Substitutions in an antibody Fv directed at an addiction module antidote protein

The Fv covers a largely helical surface of an addiction module antidote protein from Alphaproteobacteria, where hydrophobic side chains, charged groups and exposed backbone lie close together.

Target sequence: MSNKIELTTFDAVEAAKDPAVQIELLNMAWEDGNSEAITHALSVIAKARGMSATAEEAGITRPALYKALSEKGNPSLSSLLGIMRALGVKADFHLA

Starting Fv: VH: QVQLQESGAEVMKPGASVKISCKATGYFFKFKLIEWMKQRPGGGLEYIGEITFKKGIAYYNEKFKGKATFTADTSSNTAYMQLSSLTSEDSAVYYCARIKGYTKYWGQGTTLTVSS VL: DIELTQSPATLSVTPGDSVSLSCRASQSVYFEVHWYQQKSHEPPRLLIKYITKRDSGIPSRFSGSGSGTDFTLSINSVETEDFGMYFCGQDATDRDTFGGGTKLEIK

The two are predicted to dock like this:
Amino acid sequence: MSNKIELTTFDAVEAAKDPAVQIELLNMAWEDGNSEAITHALSVIAKARGMSATAEEAGITRPALYKALSEKGNPSLSSLLGIMRALGVKADFHLA
Amino acid sequence: QVQLQESGAEVMKPGASVKISCKATGYFFKFKLIEWMKQRPGGGLEYIGEITFKKGIAYYNEKFKGKATFTADTSSNTAYMQLSSLTSEDSAVYYCARIKGYTKYWGQGTTLTVSS
Amino acid sequence: DIELTQSPATLSVTPGDSVSLSCRASQSVYFEVHWYQQKSHEPPRLLIKYITKRDSGIPSRFSGSGSGTDFTLSINSVETEDFGMYFCGQDATDRDTFGGGTKLEIK
């Protein structure tokens, strides 16, 4: 079996307690450019920091946060930025 | 310290509606979210739903859709839950709660008795 | 919905005993498990948040542990003021769910 088939969501959440891991996961997802990868990375970070606390800071209901970061979630840009602010992360851009 | 004060106990007839209030008192913190729970006698807690204070956006547990309606009044720092078409199954203690950071604060509870 | 199954339903103990209360989730709830104490005619009181963290003012005889789907509240040297109901709750999903409770009563 592949040793890298998957991080289970629980394993990823445990690892994401480390802020350096949080940033690496988000950067990898952003480089992939897939919205599903980005929402997944944010969901892992939010679960590592507490979903209820993240929702409160973002000013949305916890069900709304859960839906936005779900596998089929497609949050608006403003929702995404609000969630990122609540998690204390921001994007820096450079030319490729 | 922030405390949540709920409105007083209510005795209602079947078919009526009731509106329960939940007001923040004491040291003021900006509310963002209010949760509502139901507890029947001898029973566990049931989540009814939650509302964002600023935008008034509500989420309802499917079991309570059509039964409960949430509103919030930022000027009075008060959240409301209306229960409609009351039956004896609605007799319970109702709690509001708010989350601030990693702590949850509970109201004292509102006892609702629905009797014919 | 995530079911939280608490056991035992009742624990009868003598003050000074140490006890463990169990909460099992039907699926993983990550770190979003909380323990509440409820005495007669009072609202729930948050004891332990995020599996292991005592809320402010909670005595050190209360501790939480667990991971995945299995969670435990431990009370070291039960005091007479500790008798009452204990609930676990989760808020990891789109709606809160709570266990049925464990009644801690004097033997």

The site has three parts: a patch around T9, F10 and V13, a stretch from K47 to E56, and a loop leading through I60 and T61 into the helix bearing R62, P63, Y66 and K67. Target residues have no prefix, while H: and L: mark the binder's heavy and light chains, each numbered sequentially. All structures and binding effects described here come from computation, not experiment. Each mutant is built on and compared with the template, the best design up to that point.

(1) H:I99F/L:T93G/L:D94E ranks better and becomes the template. H:F99 rests against S52 and E56, which the isoleucine only grazes, and the longer L:E94 reaches Y66 as well as P63. L:G93 keeps the backbone hydrogen bond to R62. Fuller packing plausibly helps, though no single substitution can be credited.

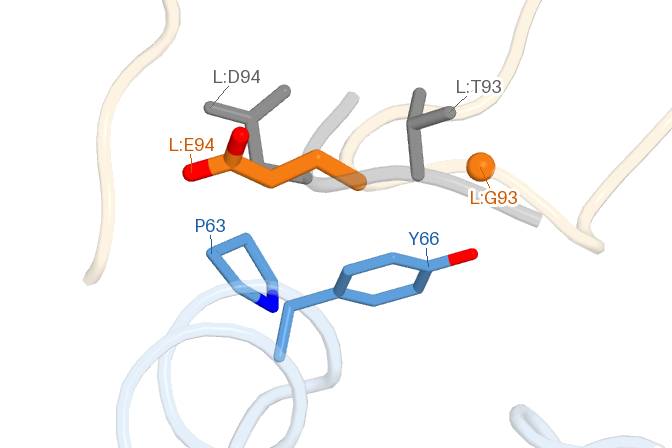
L:D94E and L:T93G beside P63 and Y66, with old side chains gray, new ones orange and target residues blue. These views use one predicted model apiece and draw its polar contacts as dashes; only those that persist from model to model count as bonds in the text.

(2) H:E50Y/H:I57R/L:R95Q ranks far worse. In the template, H:E50 lies against T61 and hydrogen-bonds to the R62 backbone, whereas the other two residues hardly meet the target. Replacing that glutamate with a bulky ring is a likely cause, but the mutant gives no reliable pose to inspect.

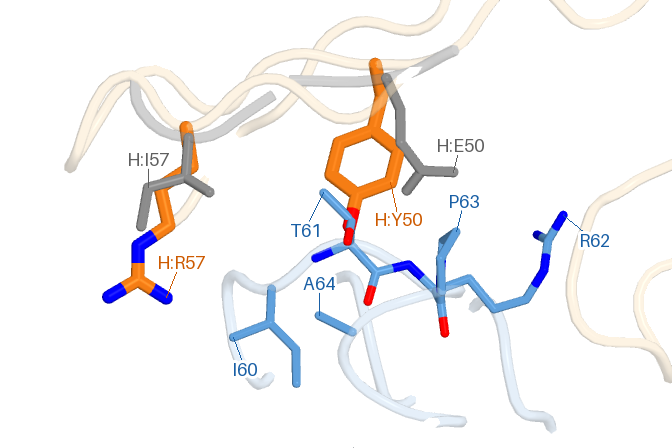
H:E50Y and H:I57R overlaid on the template pose near T61, R62 and P63.

(3) L:E94I leaves the ranking about the same and is not retained. Isoleucine covers P63 and Y66 as glutamate does, suggesting that in this template the position contributes mainly packing.

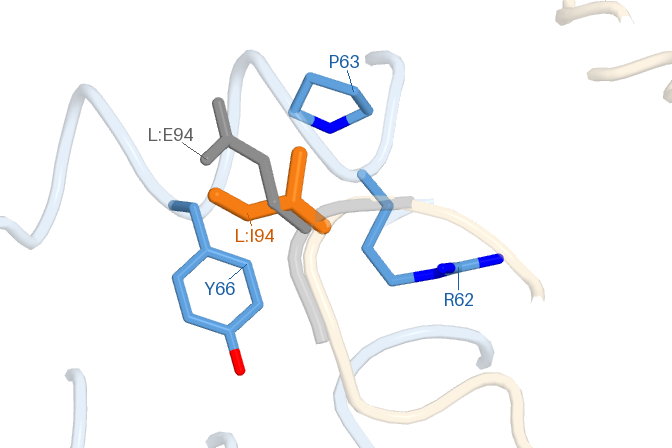
L:E94I next to R62, P63 and Y66.

(4) With H:G101P/L:F31Y/L:R95T, the design ranks far worse. The template's L:F31 lies along A48, R49 and G50, while H:G101 and L:R95 just brush A53 and R62, respectively. Proline could distort CDR-H3, or the added hydroxyl could fit poorly, but the mutant cannot be placed with confidence and the cause stays open.

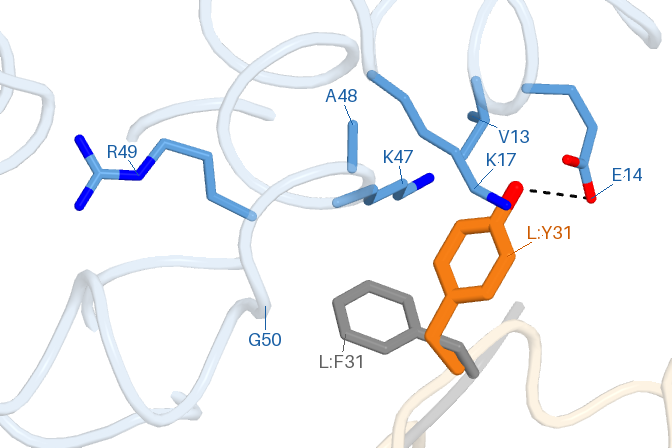
L:F31Y among V13, E14, K17 and residues K47 to G50.

(5) H:T52R alone ranks far worse. The small CDR-H2 threonine sits against I60, and with arginine no dependable complex is predicted. A long, charged side chain probably cannot be accommodated beside this hydrophobic loop residue.

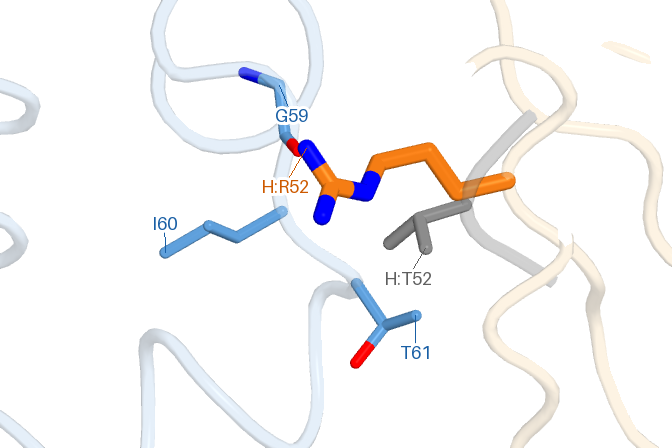
H:T52R facing G59, I60 and T61.

(6) The mutant H:E35D/L:F31L/L:E32I ranks far worse. It alters the H:E35 salt-bridge partner of R62, the ring lying along A48 to G50, and L:E32, which hydrogen-bonds to the backbone of M51 and S52. An isoleucine side chain cannot make those bonds, although the uncertain pose leaves the three effects unresolved.

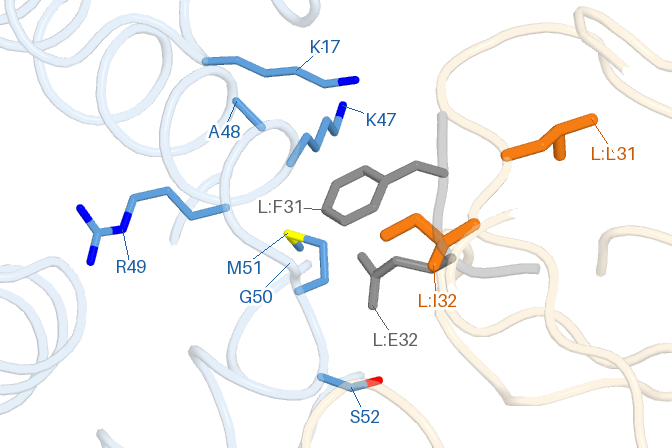
L:E32I and L:F31L superimposed on the template pose, with K17 and residues K47 to S52.

(7) L:Y30D ranks worse. The CDR-L1 tyrosine spans T9, F10, V13 and K47, whereas aspartate retains only a marginal contact with K47. A short, charged group appears to be a poor cover for this largely nonpolar patch.

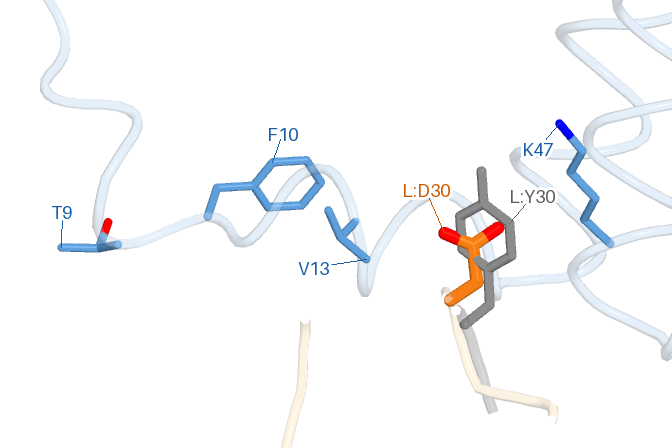
L:Y30D opposite T9, F10, V13 and K47.

(8) Combining H:E50R/L:F31Y/L:E32L gives a design that ranks far worse. Two glutamates that hydrogen-bond to target backbone are removed, one at R62 and the other at M51 and S52, and the ring beside G50 gains a hydroxyl. The new arginine might also repel R62, but no trustworthy pose is available to show this.

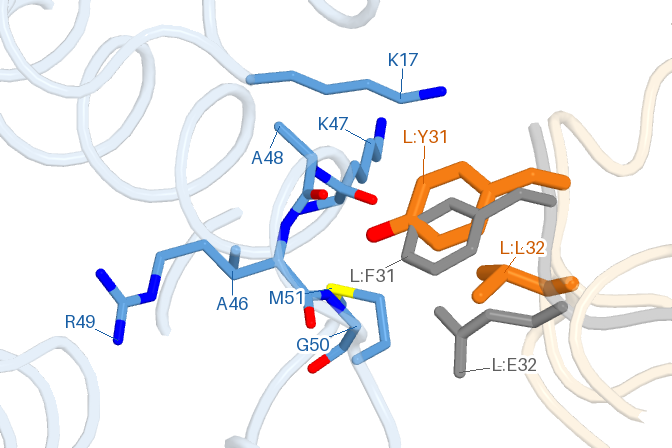
L:F31Y and L:E32L placed on the template pose near K17, K47, G50 and M51.

(9) H:E50H/L:E32S/L:A92F ranks far worse. The same two glutamates are replaced, and a large ring is added at L:A92, whose backbone hydrogen-bonds to Y66. Lost hydrogen bonds and crowding are both plausible, as the model settles on no clear arrangement.

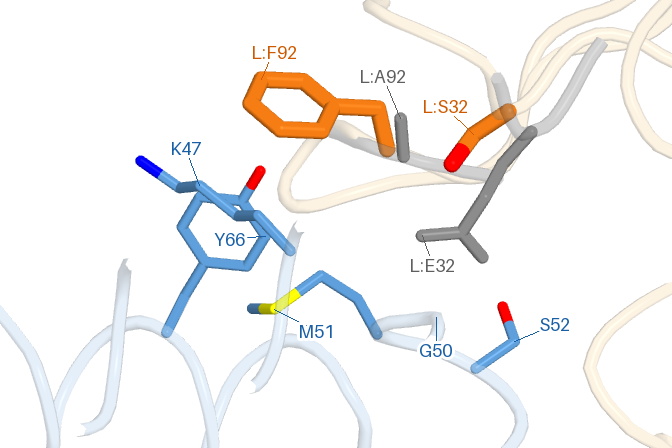
L:E32S and L:A92F overlaid on the template pose beside K47, M51, S52 and Y66.

(10) L:A92V ranks better and is carried forward. The backbone bond to Y66 gives way to light contacts with K47, M51, R62 and Y66. Elsewhere, L:F31 moves from R49 and G50 to V13 and E14, H:E50 gains P63, and H:E35 loses its salt bridge to R62. The benefit may come from this resettling of the interface more than from the valine's own contacts.

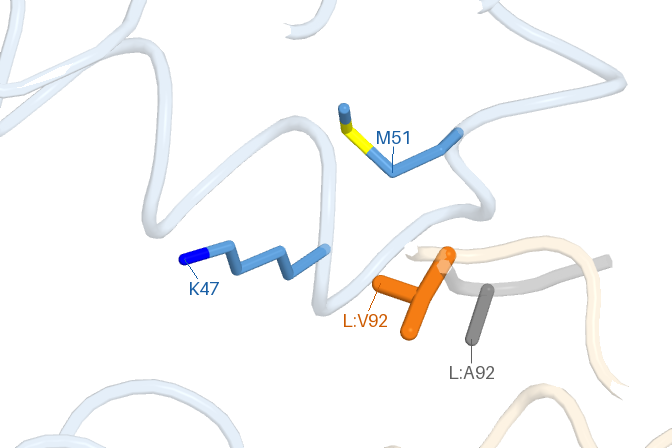
L:A92V near K47 and M51.

(11) On the new template, L:E94I ranks far worse. Here the glutamate forms a salt bridge with K67 and a backbone hydrogen bond to R62, and isoleucine keeps only the packing against P63 and Y66. The H:E35 salt bridge returns without rescuing the design. The contrast with mutant 3 suggests that the charge matters once it is positioned to pair with K67.

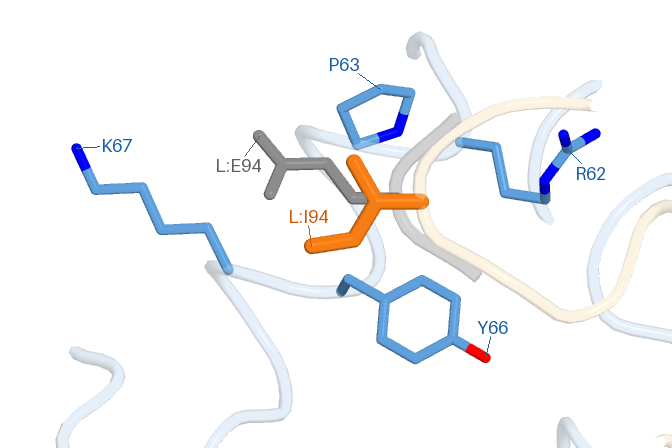
L:E94I with R62, P63, Y66 and K67.

(12) H:L33R/L:E32N ranks worse. Arginine gains a salt bridge with E56 but gives up the leucine's contact with T61. Asparagine hydrogen-bonds to the backbone of K47 and M51 but lacks the glutamate's packing against G50 and M51. H:K32 also loses a bond to the E57 backbone, so the new polar contacts seem not to repay the losses.

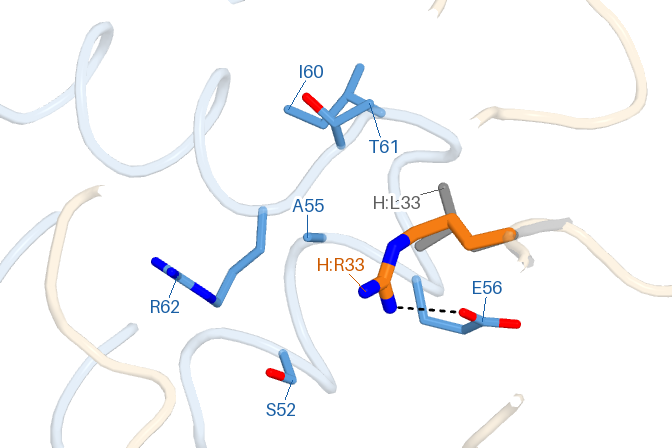
H:L33R surrounded by A55, E56, I60 and T61.

(13) The pair H:K104R/L:D96L ranks better and becomes the template. L:L96 lies against R62 in place of the aspartate's salt bridge, while H:R104 makes a glancing contact with S52 where lysine has no steady partner. R62 may be served as well by a nonpolar neighbour as by a partly buried charge, although neither substitution is tested alone.

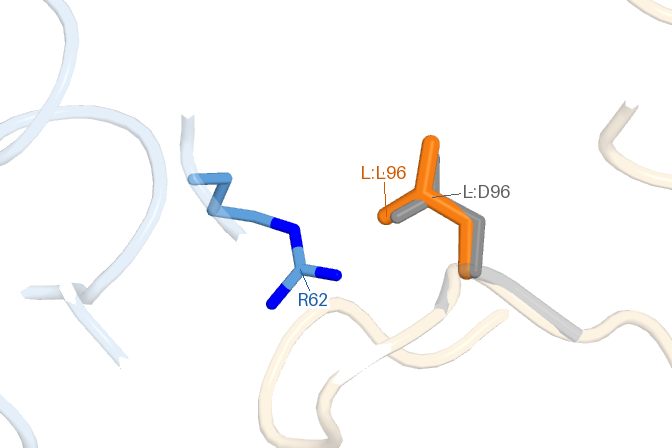
L:D96L alongside R62.

(14) L:I51A ranks about level with the template, which stays in place. Neither side chain at this CDR-L2 position steadily contacts the target, and a new contact between L:S67 and F10 brings no evident benefit.

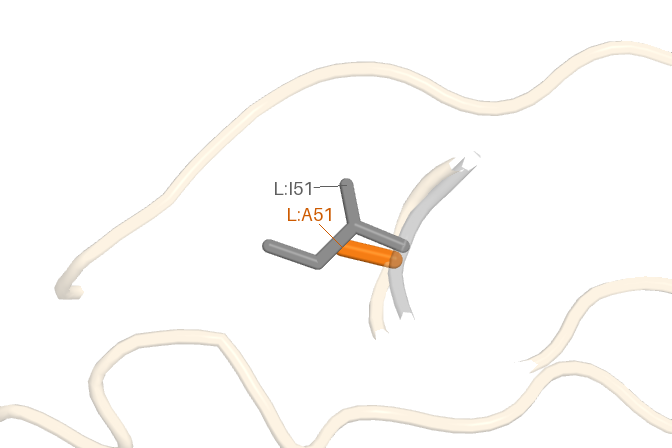
L:I51A, with no target residue close enough to be drawn.

(15) For H:F31Y/H:A58I/L:F31S, the ranking is far worse. H:Y31 gains packing along E56 to G59, and H:I58 stays out of contact. On the light chain, serine hydrogen-bonds to K17 but gives up the ring's cover of F10, V13 and E14. That loss, with the loss of the salt bridge between L:E94 and K67, probably outweighs the heavy-chain gains.

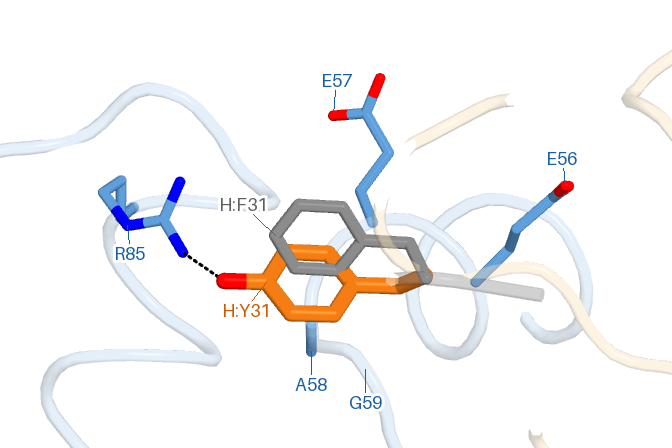
H:F31Y near residues E56 to G59 and R85.

(16) L:F31Y/L:V92K ranks far worse. Tyrosine adds a hydrogen bond to E14 but leaves F10, while lysine touches the target as lightly as valine. L:E32 loses its bond to the S52 backbone, and L:E94 its salt bridge to K67. Either the hydroxyl or a positive charge close to R62 could be responsible.

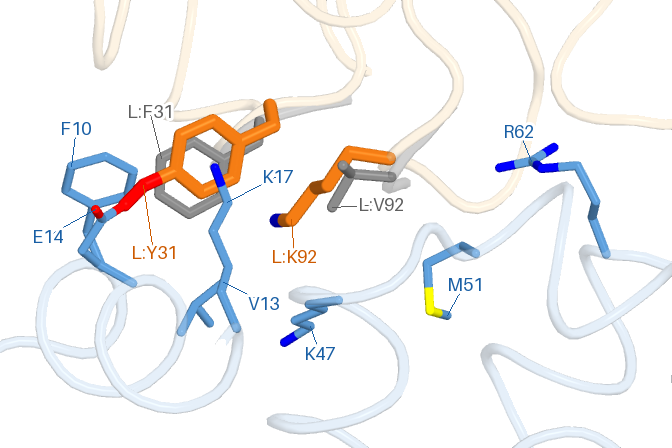
L:F31Y and L:V92K with F10, V13, E14, K17, M51 and R62.

(17) H:T52L/L:Y30E ranks far worse. Leucine keeps I60 and adds T61, but glutamate abandons T9, F10 and V13, and neighbouring L:F31 slips off V13 and E14. As in mutant 7, uncovering this patch is a likely cost, though added bulk at H:T52 may contribute.

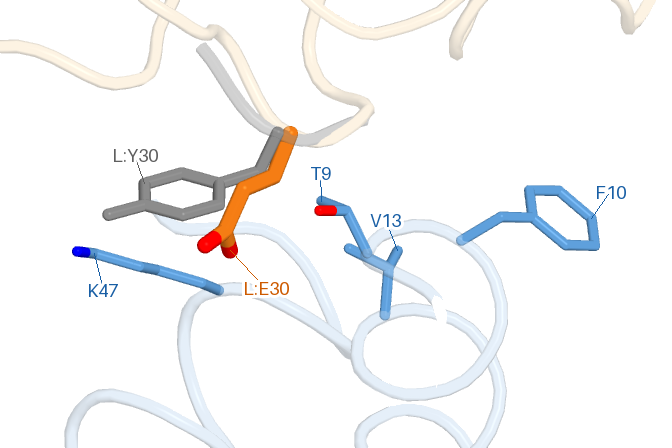
L:Y30E facing T9, F10, V13 and K47.

The best design is mutant 13, which carries H:I99F/H:K104R/L:A92V/L:T93G/L:D94E/L:D96L. It ranks far better than the starting Fv, and its interface is predicted with confidence.

Final Fv: VH: QVQLQESGAEVMKPGASVKISCKATGYFFKFKLIEWMKQRPGGGLEYIGEITFKKGIAYYNEKFKGKATFTADTSSNTAYMQLSSLTSEDSAVYYCARFKGYTRYWGQGTTLTVSS VL: DIELTQSPATLSVTPGDSVSLSCRASQSVYFEVHWYQQKSHEPPRLLIKYITKRDSGIPSRFSGSGSGTDFTLSINSVETEDFGMYFCGQDVGERLTFGGGTKLEIK

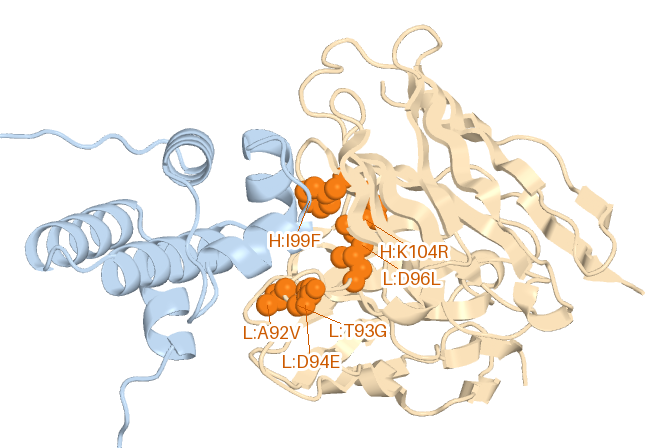
The final complex, with the target pale blue, the binder pale orange and side chains that differ from the start as orange spheres.

The predictions favor aromatic cover for the patch around F10 and V13, supplied by L:Y30 and L:F31. They also favor glutamates with defined partners: L:E32 at the M51 and S52 backbone, H:E50 at the R62 backbone, and L:E94 at K67. Support is most direct for L:Y30 and L:E94, since the other three are changed only in combinations.

Around these anchors, the favored design has a small H:T52 against I60, a modestly sized nonpolar L:V92, and hydrophobic packing from H:L33 on E56, I60 and T61, H:F99 on S52 and A53, and L:L96 on R62. The predictions argue against acidic residues at L:Y30, arginine at H:T52, and removing the charge of L:E94 once it reaches K67. An added salt bridge or hydrogen bond is not expected to strengthen binding when it comes at the expense of these contacts.